User: How can a small helical protein grip a surface where greasy side chains lie among lysines, histidines and exposed backbone? It has to cover the nonpolar parts without leaving polar groups stripped of water and unpaired. The target here is a bacterial cupin, and the minibinder has 82 residues.

Target sequence: MLQKLKEIKPKEIIEGYFGKFFHGRNMTIAFWNVKKNSKIPKHNHVHEQCLYVKKGSFKLIMDGKTMKVNENELVFIPSKKPHAGVAITDCELIDIFSPNRTEYSNS

Starting binder sequence: NPPPKPLTRRQRRRARRARRIARRALRRAYRRARRGAPNPIEVATLIYLLFQVLATIDETLASGRADPEELQVLLDWVEAQQ

A model of the two together, with the target as the first chain:
């Protein structure tokens, strides 16, 4: 089924993170607009995650390393791997989660 | 990956204060959830992050060590929840 992102209303999930979500049976895609300097503290989840930066630069902190993830770069975050983040600029991010992240489905 | 570093006295004080802030924020978030918040996913996400943050602060204070970058992000985020 075709989905057009422009027709989906974004939801602010945490301060500065505005998301649009598509849920399959086994995965979730999240399309984020993130305001510069927005932070997410160290956390983990069971989902494997692929974080892709479509526009901007995002700082990911994982395994005691700080990684600047620039436009057109991605990072794989294994299941339950603790990570934290900061938007260096305004960002457009795409996250892919597996399994699906059902907490985003009750929009 | 670099080893965690001993907390400074200032970092330890900030972490203890952040624990109090996070506990208060968690109580407020639960009250919002009970009242039927207009954005229930936002409230649920906040509760989830506050539990993760509190666990991390307790571990940090018990060990006396942290990764400085992780700690900075955590403390900044918690202080913004006041």
């Amino acid at each position: 089924m075709l989905q057009k992102l422009k027709e989906i209303k974004p939801k602010e999930i945490i301060e500065g993170y505005f998301g649009k979500f598509f849920h399959g049976r086994n995965m979730t895609i999240a399309f984020w607009n993130v305001k510069k300097n927005s932070k997410i503290p160290k956390h983990n989840h069971v989902h494997e995650q692929c974080l892709y930066v479509k526009k901007g630069s995002f700082k990911l902190i994982m395994d005691g390393k700080t990684m600047k993830v620039n436009e057109n770069e991605l990072v794989f975050i294994p299941s339950k791997k603790p990570h934290a983040g900061v938007a260096i600029t305004d960002c457009e991010l795409i996250d892919i989660f597996s399994p699906n992240r059902t907490e985003y489905s009750n929009s | 990956n670099p080893p965690p570093k001993p907390l400074t006295r200032r970092q330890r004080r900030r972490a203890r204060r952040a624990r109090r802030i996070a506990r208060r924020a968690l109580r407020r978030a639960y009250r919002r959830a009970r009242r039927g918040a207009p954005n229930p996913i936002e409230v649920a996400t906040l509760i989830y992050l506050l539990f993760q943050v509190l666990a991390t602060i307790d571990e940090t204070l018990a060990s006396g060590r942290a990764d400085p970058e992780e700690l900075q992000v955590l403390l900044d985020w918690v202080e913004a929840q006041q």

Advisor: Both shape and charge have to fit the site's strands and loops. The binder's second helix lies against target I13, I14 and the stretch from I40 to N44, while its third helix meets target residues including K39, P41, K42, I61 and V86. All structures and binding effects here are computational predictions, with no experimental measurement behind them. Each design makes one mutation in the template, meaning the best design so far.

User: What does Q to H at position 52 do?

Advisor: The design ranks worse, so Q52 stays. On the second helix, this glutamine rests against target H43 and hydrogen-bonds to the backbone of target N44. Histidine keeps both interactions and adds packing against N44, so the contacts alone do not explain the drop.

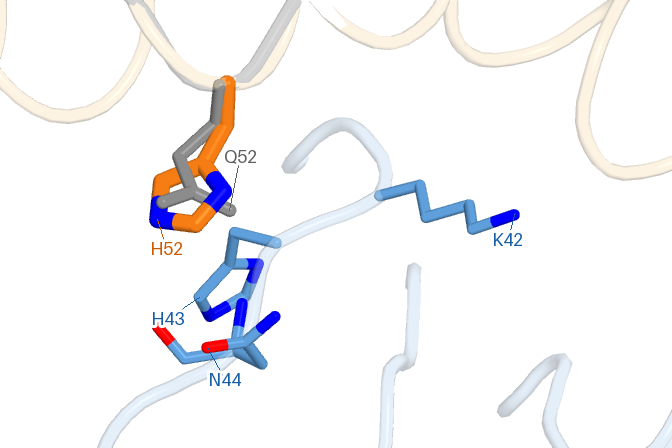
Q to H at position 52 near target K42, H43 and N44, with the old side chain gray, the new one orange and target residues blue. Dashes in these pictures mark polar contacts in a single prediction; the text follows the consensus of the predictions, so the two can differ.

User: And E to D at position 70, on the third helix?

Advisor: That ranks far worse and is dropped. Binder E70 forms a salt bridge with target K42 and lies against both K42 and I61. Aspartate, one methylene shorter, keeps the salt bridge but loses I61, which suggests that negative charge is insufficient without the reach.

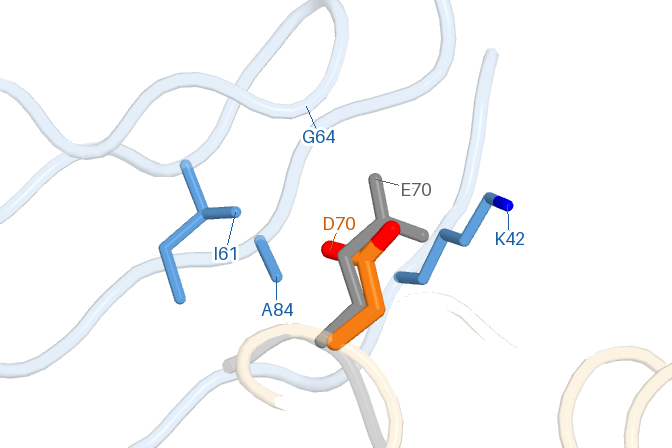
E to D at position 70, with target K42, I61, G64 and A84.

User: How does E to A at position 42 fare?

Advisor: It ranks better, and A42 enters the template. Both side chains touch target I13 from the second helix. The glutamate has no salt bridge to the target, so alanine probably offers the same nonpolar contact without the cost of holding a charge beside an isoleucine.

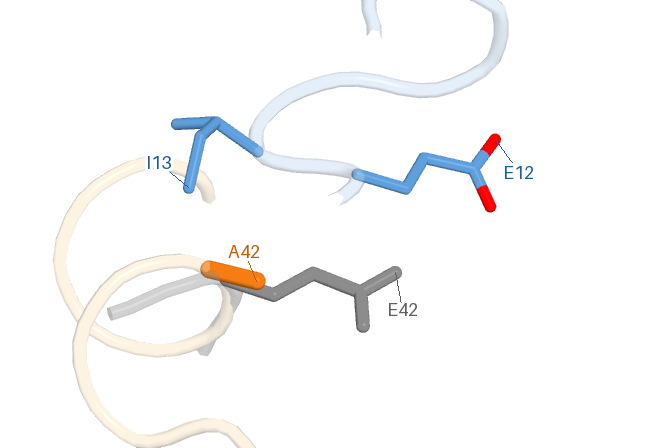
E to A at binder position 42, beside target E12 and I13.

User: What about E to R at position 70?

Advisor: This design ranks far worse, and the template keeps E70. Where glutamate pairs with target K42 and touches I61, the arginine variant cannot be placed reliably on the target. Repulsion from that lysine is a plausible cause, though there are no dependable new contacts to inspect.

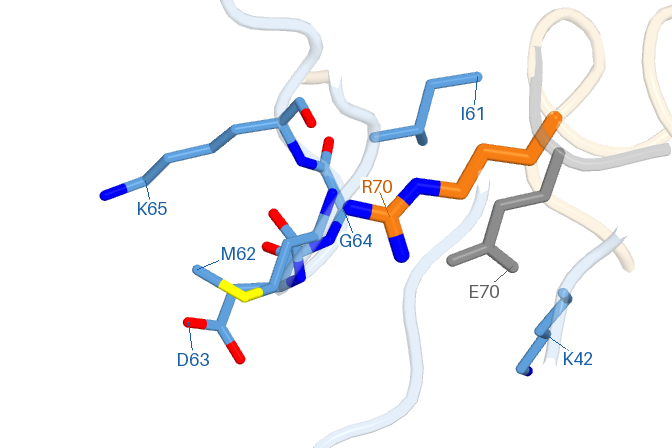
E to R at position 70, overlaid on the template's pose near target K42, I61 and D63.

User: Next door, what happens with E to D at position 69?

Advisor: The ranking is about the same, so E69 remains. Glutamate makes a salt bridge with target K59 and touches I61, whereas aspartate hydrogen-bonds to target T66 instead. One polar partner may be compensating for the other.

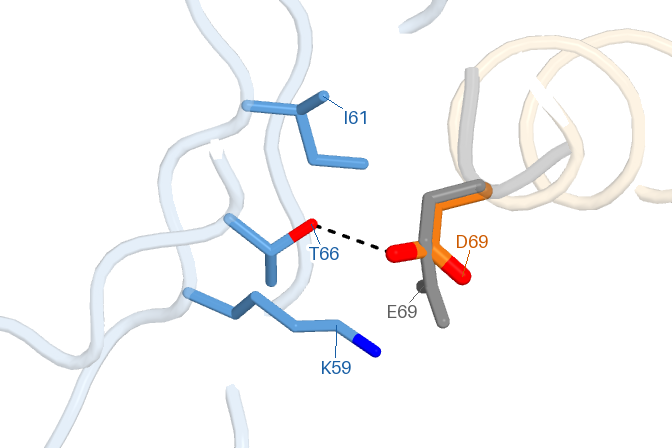
E to D at position 69, with target K59, I61 and T66.

User: How about W to F at position 77?

Advisor: It ranks worse and is set aside. From the third helix, binder W77 spans target K39 and P41, but phenylalanine reaches only P41. The larger ring system seems useful for covering both the proline and the lysine's hydrocarbon stem.

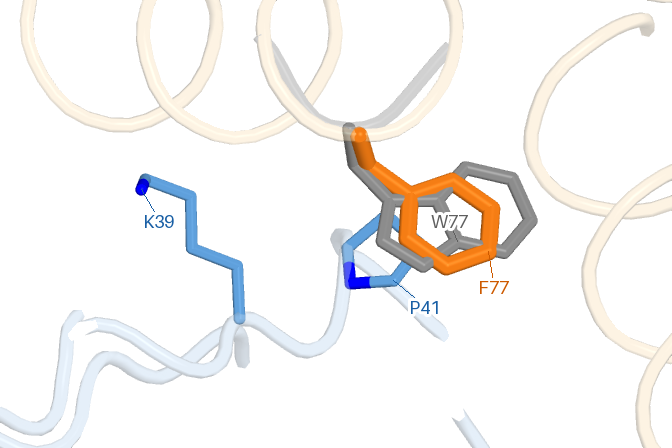
W to F at position 77, beside target K39 and P41.

User: What comes of P to R at position 2?

Advisor: The design ranks better, and R2 joins A42 in the template. In the binder's N-terminal loop, proline simply rests on target G64. Arginine hydrogen-bonds to the G64 backbone, including through its own backbone, lies along target K65 and hydrogen-bonds to T66. Nearby, binder N1 gains contacts with target D63 and K65, and binder E69 bonds to T66. Unlike proline, arginine has a backbone NH and side-chain donors, which may help fasten this loop to the target.

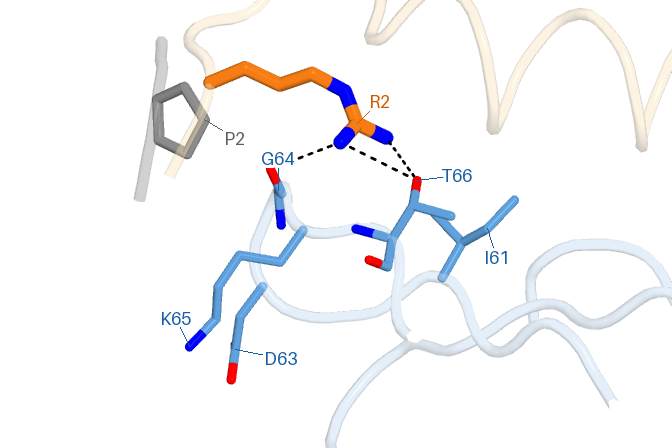
P to R at position 2, with target D63, G64, K65 and T66.

User: And V to M at position 53?

Advisor: Methionine ranks far worse, leaving V53 in place. The valine, on the second helix, sits against target P41, and methionine touches target K42 as well. The added contact evidently does not pay off, perhaps because the longer chain crowds a closely fitting spot.

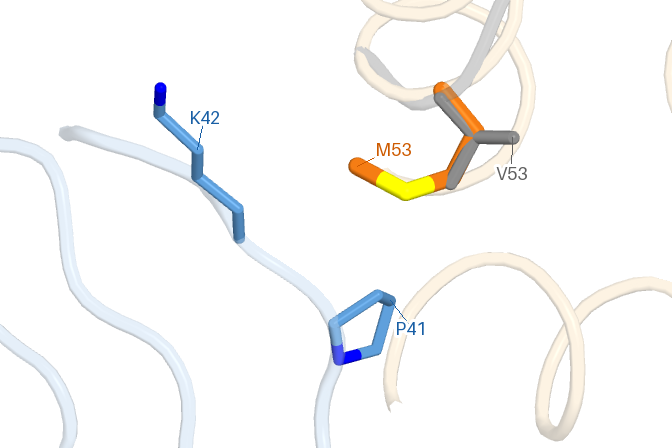
V to M at position 53, next to target P41 and K42.

User: What does W to R at position 77 give?

Advisor: A design that ranks far worse, so W77 stays. Tryptophan covers target K39 and P41, while the arginine variant has no trustworthy bound arrangement. Losing the aromatic surface and bringing a positive charge toward K39 could both contribute.

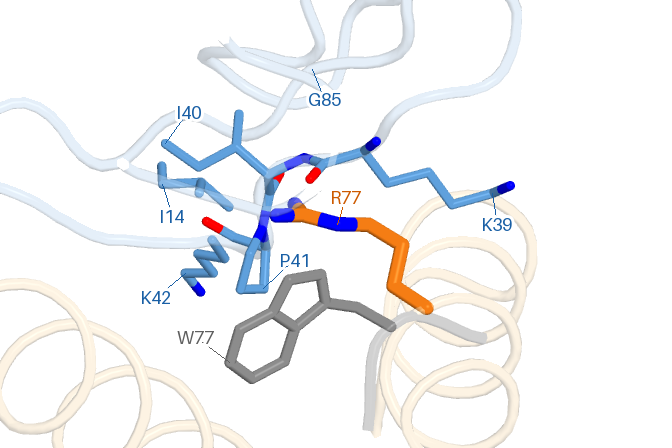
W to R at position 77, overlaid on the template's pose near target K39, I40, P41 and K42.

User: How does R to E at position 2 compare?

Advisor: It ranks worse and is not kept. Arginine engages target G64, K65 and T66, but glutamate only grazes G64. Binder N1 also loses its hydrogen bond to target D63, and binder E69 loses hold of T66, suggesting that position 2 supports the contacts around it.

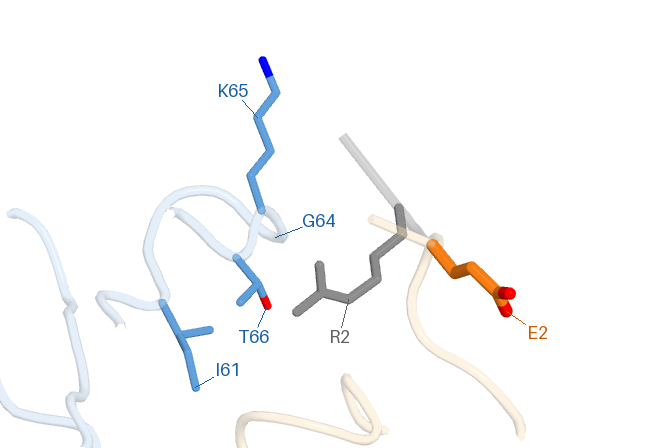
R to E at position 2, with target G64, K65 and T66.

User: And R to K at position 2?

Advisor: Lysine ranks worse too, so R2 carries on. It retains the positive charge, yet gives up arginine's hydrogen bonds to target G64 and T66 and scarcely meets G64. Since proline, glutamate and lysine all trail arginine, the advantage probably depends on the guanidinium group's reach and hydrogen bonding, beyond charge or a free backbone NH.

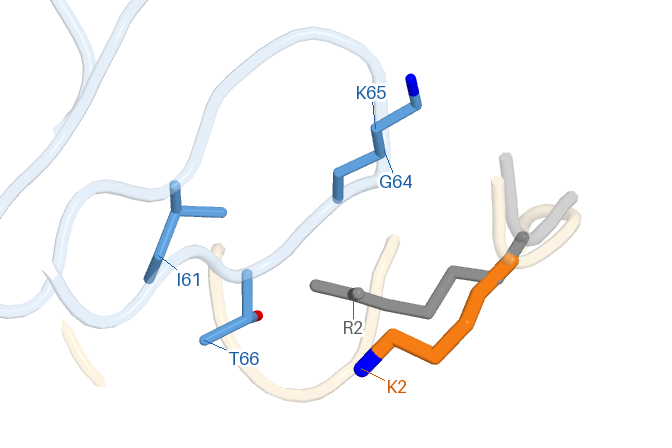
R to K at position 2, near target G64, K65 and T66.

User: What about E to Y at position 69?

Advisor: This one ranks far worse and is discarded. In the current template, E69 lies against target T66 and hydrogen-bonds to it. Tyrosine merely brushes target I61 and T66, and binder R2 loses part of its hold on target G64. The bulky ring may fit poorly where the third helix and N-terminal loop meet the target together.

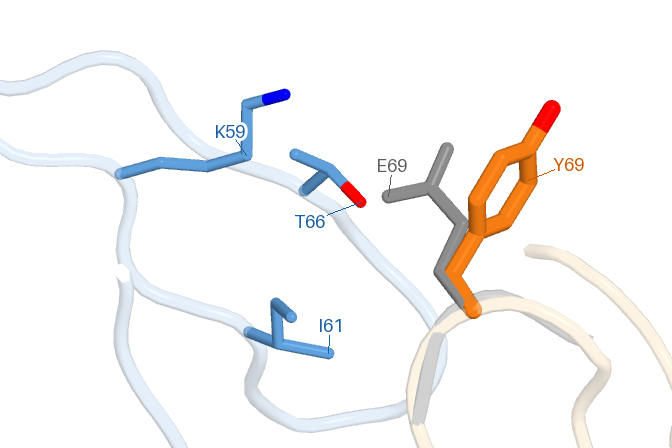
E to Y at position 69, beside target K59, I61 and T66.

User: What happens with Y to D at position 48?

Advisor: It ranks better, so the template now carries R2, A42 and D48. On the second helix, tyrosine leans on target H43 and hydrogen-bonds to the N44 backbone. Aspartate makes no lasting target contact, and binder R2 also loses a hydrogen bond to target G64. These losses do not explain the improvement, although they suggest that the tyrosine's interactions are dispensable.

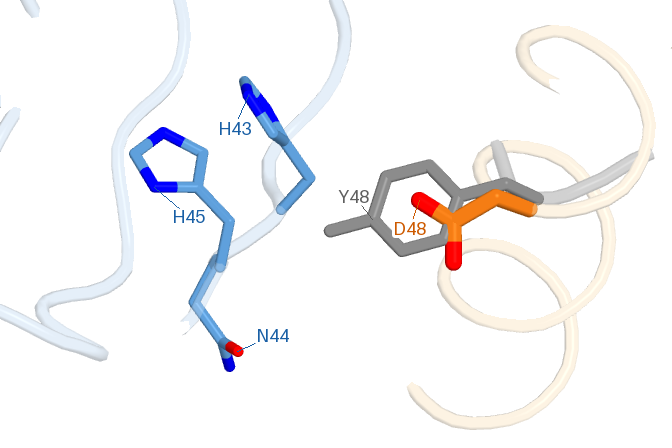
Y to D at position 48, with target H43, N44 and H45.

User: How does V to I at position 73 do?

Advisor: It ranks about level with the template, which keeps V73. Valine touches target K39 and V86 from the third helix. Isoleucine adds target I61, as does binder E69, but on the second helix T45 loses target I14 and L49 loses target I40. Gains on one helix may be offset on the other.

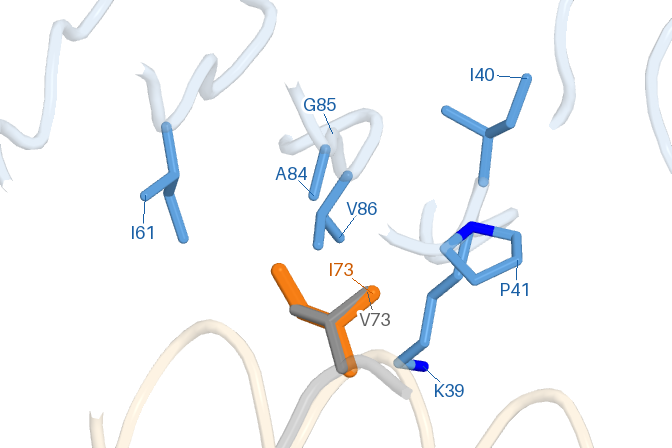
V to I at position 73, among target K39, I61 and V86.

User: And L to K at position 74?

Advisor: The design ranks far worse, and L74 is retained. Either side chain only skims target P41, so target contacts offer no explanation. Leucine may support the binder's own packing around the third helix, where a charge would be costly.

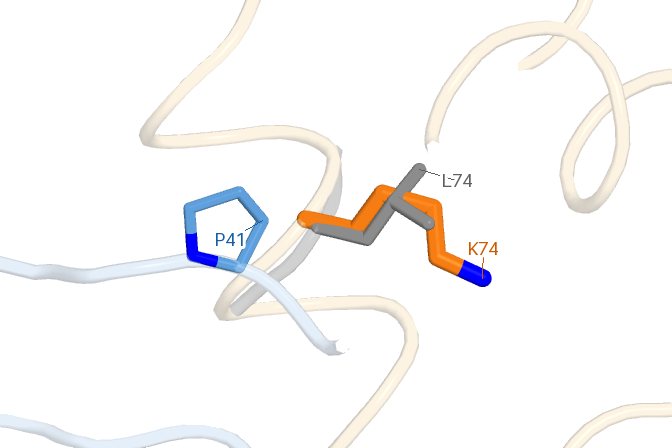
L to K at position 74, near target P41.

User: What does E to D at position 69 do in the current template?

Advisor: Again the ranking is essentially unchanged, and E69 stays. Aspartate keeps the hydrogen bond to target T66, loses the K59 salt bridge and shifts its packing from T66 to I61. Binder R2 regains a hydrogen bond to target G64. In both backgrounds, the bridge to K59 appears replaceable.

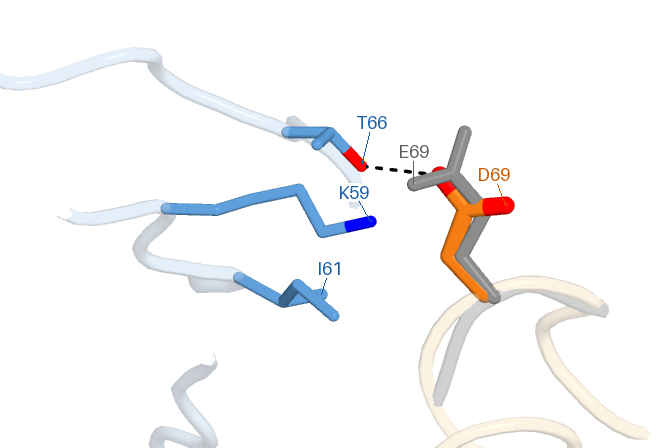
E to D at position 69, alongside target K59, I61 and T66.

User: How about L to F at position 74?

Advisor: Phenylalanine ranks worse and is left out. Like leucine, it hardly reaches target P41, while binder E69 loses its salt bridge to target K59. That loss is a doubtful explanation, given how aspartate fares at 69. With lysine doing more harm than phenylalanine, position 74 seems to prefer a nonpolar side chain of leucine's shape.

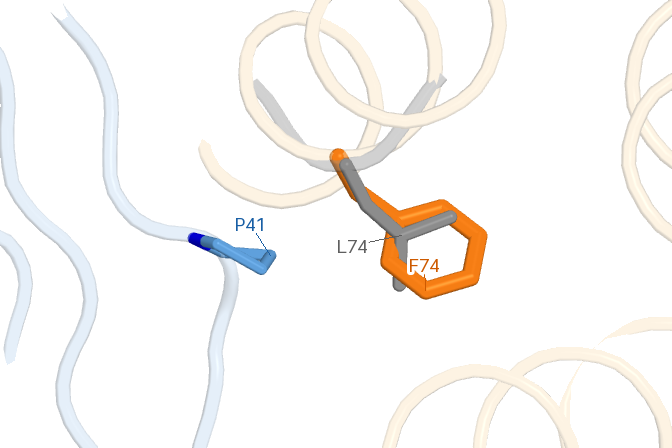
L to F at position 74, beside target P41.

User: What follows from V to A at position 53?

Advisor: The design ranks about the same, so the template holds on to V53. Alanine gives up valine's steady contact with target P41, and binder E69 loses its bridge to target K59. Set beside methionine, this suggests that the position tolerates shrinking much more readily than lengthening.

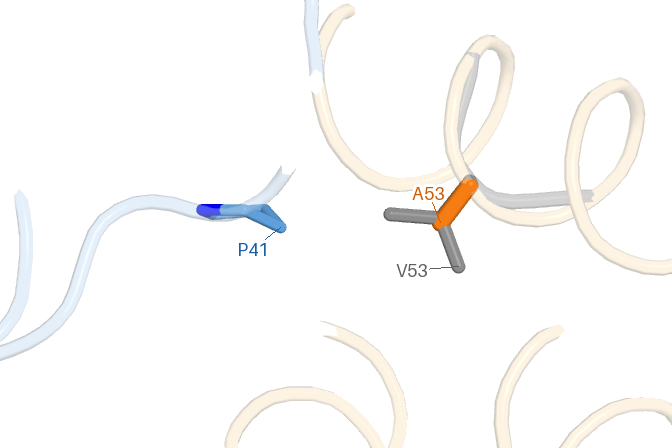
V to A at position 53, next to target P41.

User: And E to H at position 70?

Advisor: It ranks roughly even, and E70 remains. Histidine lacks the salt bridge to target K42, but still lies against K42 and I61 and adds target H83 and A84. Binder E69 meanwhile moves from target T66 to I61. Extra packing may substitute for the charge pair, and both tolerated residues reach I61, which aspartate does not.

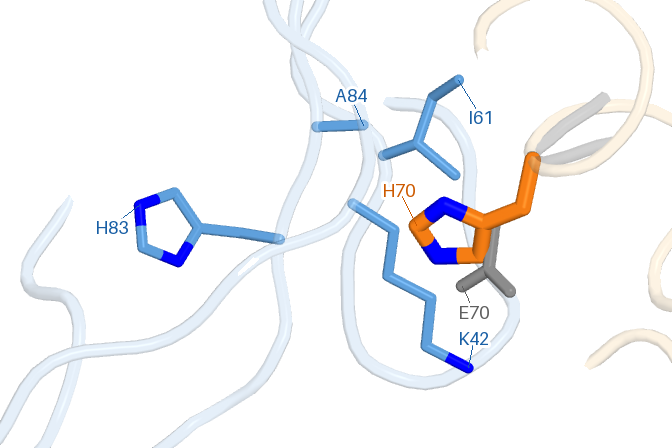
E to H at position 70, with target K42, I61, H83 and A84.

User: Which design ranks best overall?

Advisor: The one combining P to R at position 2, E to A at position 42 and Y to D at position 48. It ranks far better than the start, and its interface is predicted with confidence.

Its sequence is: NRPPKPLTRRQRRRARRARRIARRALRRAYRRARRGAPNPIAVATLIDLLFQVLATIDETLASGRADPEELQVLLDWVEAQQ

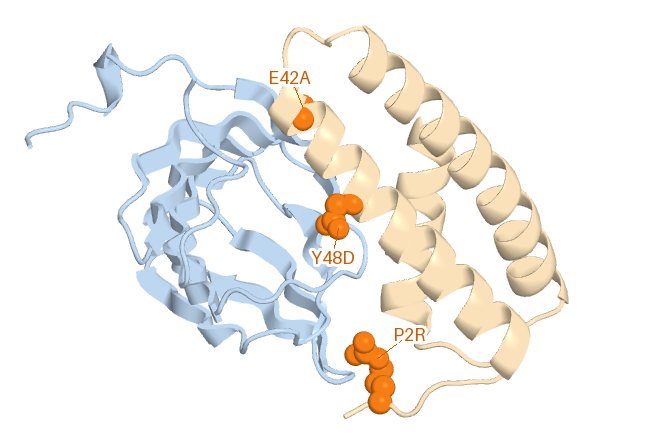
The whole final complex, with the target pale blue, the binder pale orange and side chains that differ from the start as orange spheres.

User: What does this target want from a binder?

Advisor: The predictions favor a nonpolar contact surface bordered by well-placed polar groups. On the second helix, binder I41, A42, T45 and L49 together cover target I13, I14, I40 and H43. Only position 42 is varied among these, and alanine is preferred to glutamate. Binder N39 and Q52 hydrogen-bond to the target backbone at E12 and N44, respectively, with glutamine favored over histidine at 52. Position 53 does best small, and position 48 needs no steady target contact, with aspartate outranking tyrosine.

On the third helix, the favored residues are tryptophan at 77 over target K39 and P41, valine or isoleucine at 73 against target V86, and leucine at 74. Position 70 suits glutamate or histidine, which reach both target K42 and I61, while 69 accepts either acidic residue. In the N-terminal loop, arginine at 2 is favored for engaging target G64 through T66.

The predictions argue most strongly against arginine at 70 or 77, lysine at 74, the shorter aspartate at 70, and the added bulk of methionine at 53 or tyrosine at 69. They favor side chains whose length and chemistry fit their immediate surroundings, even when an alternative touches more of the target.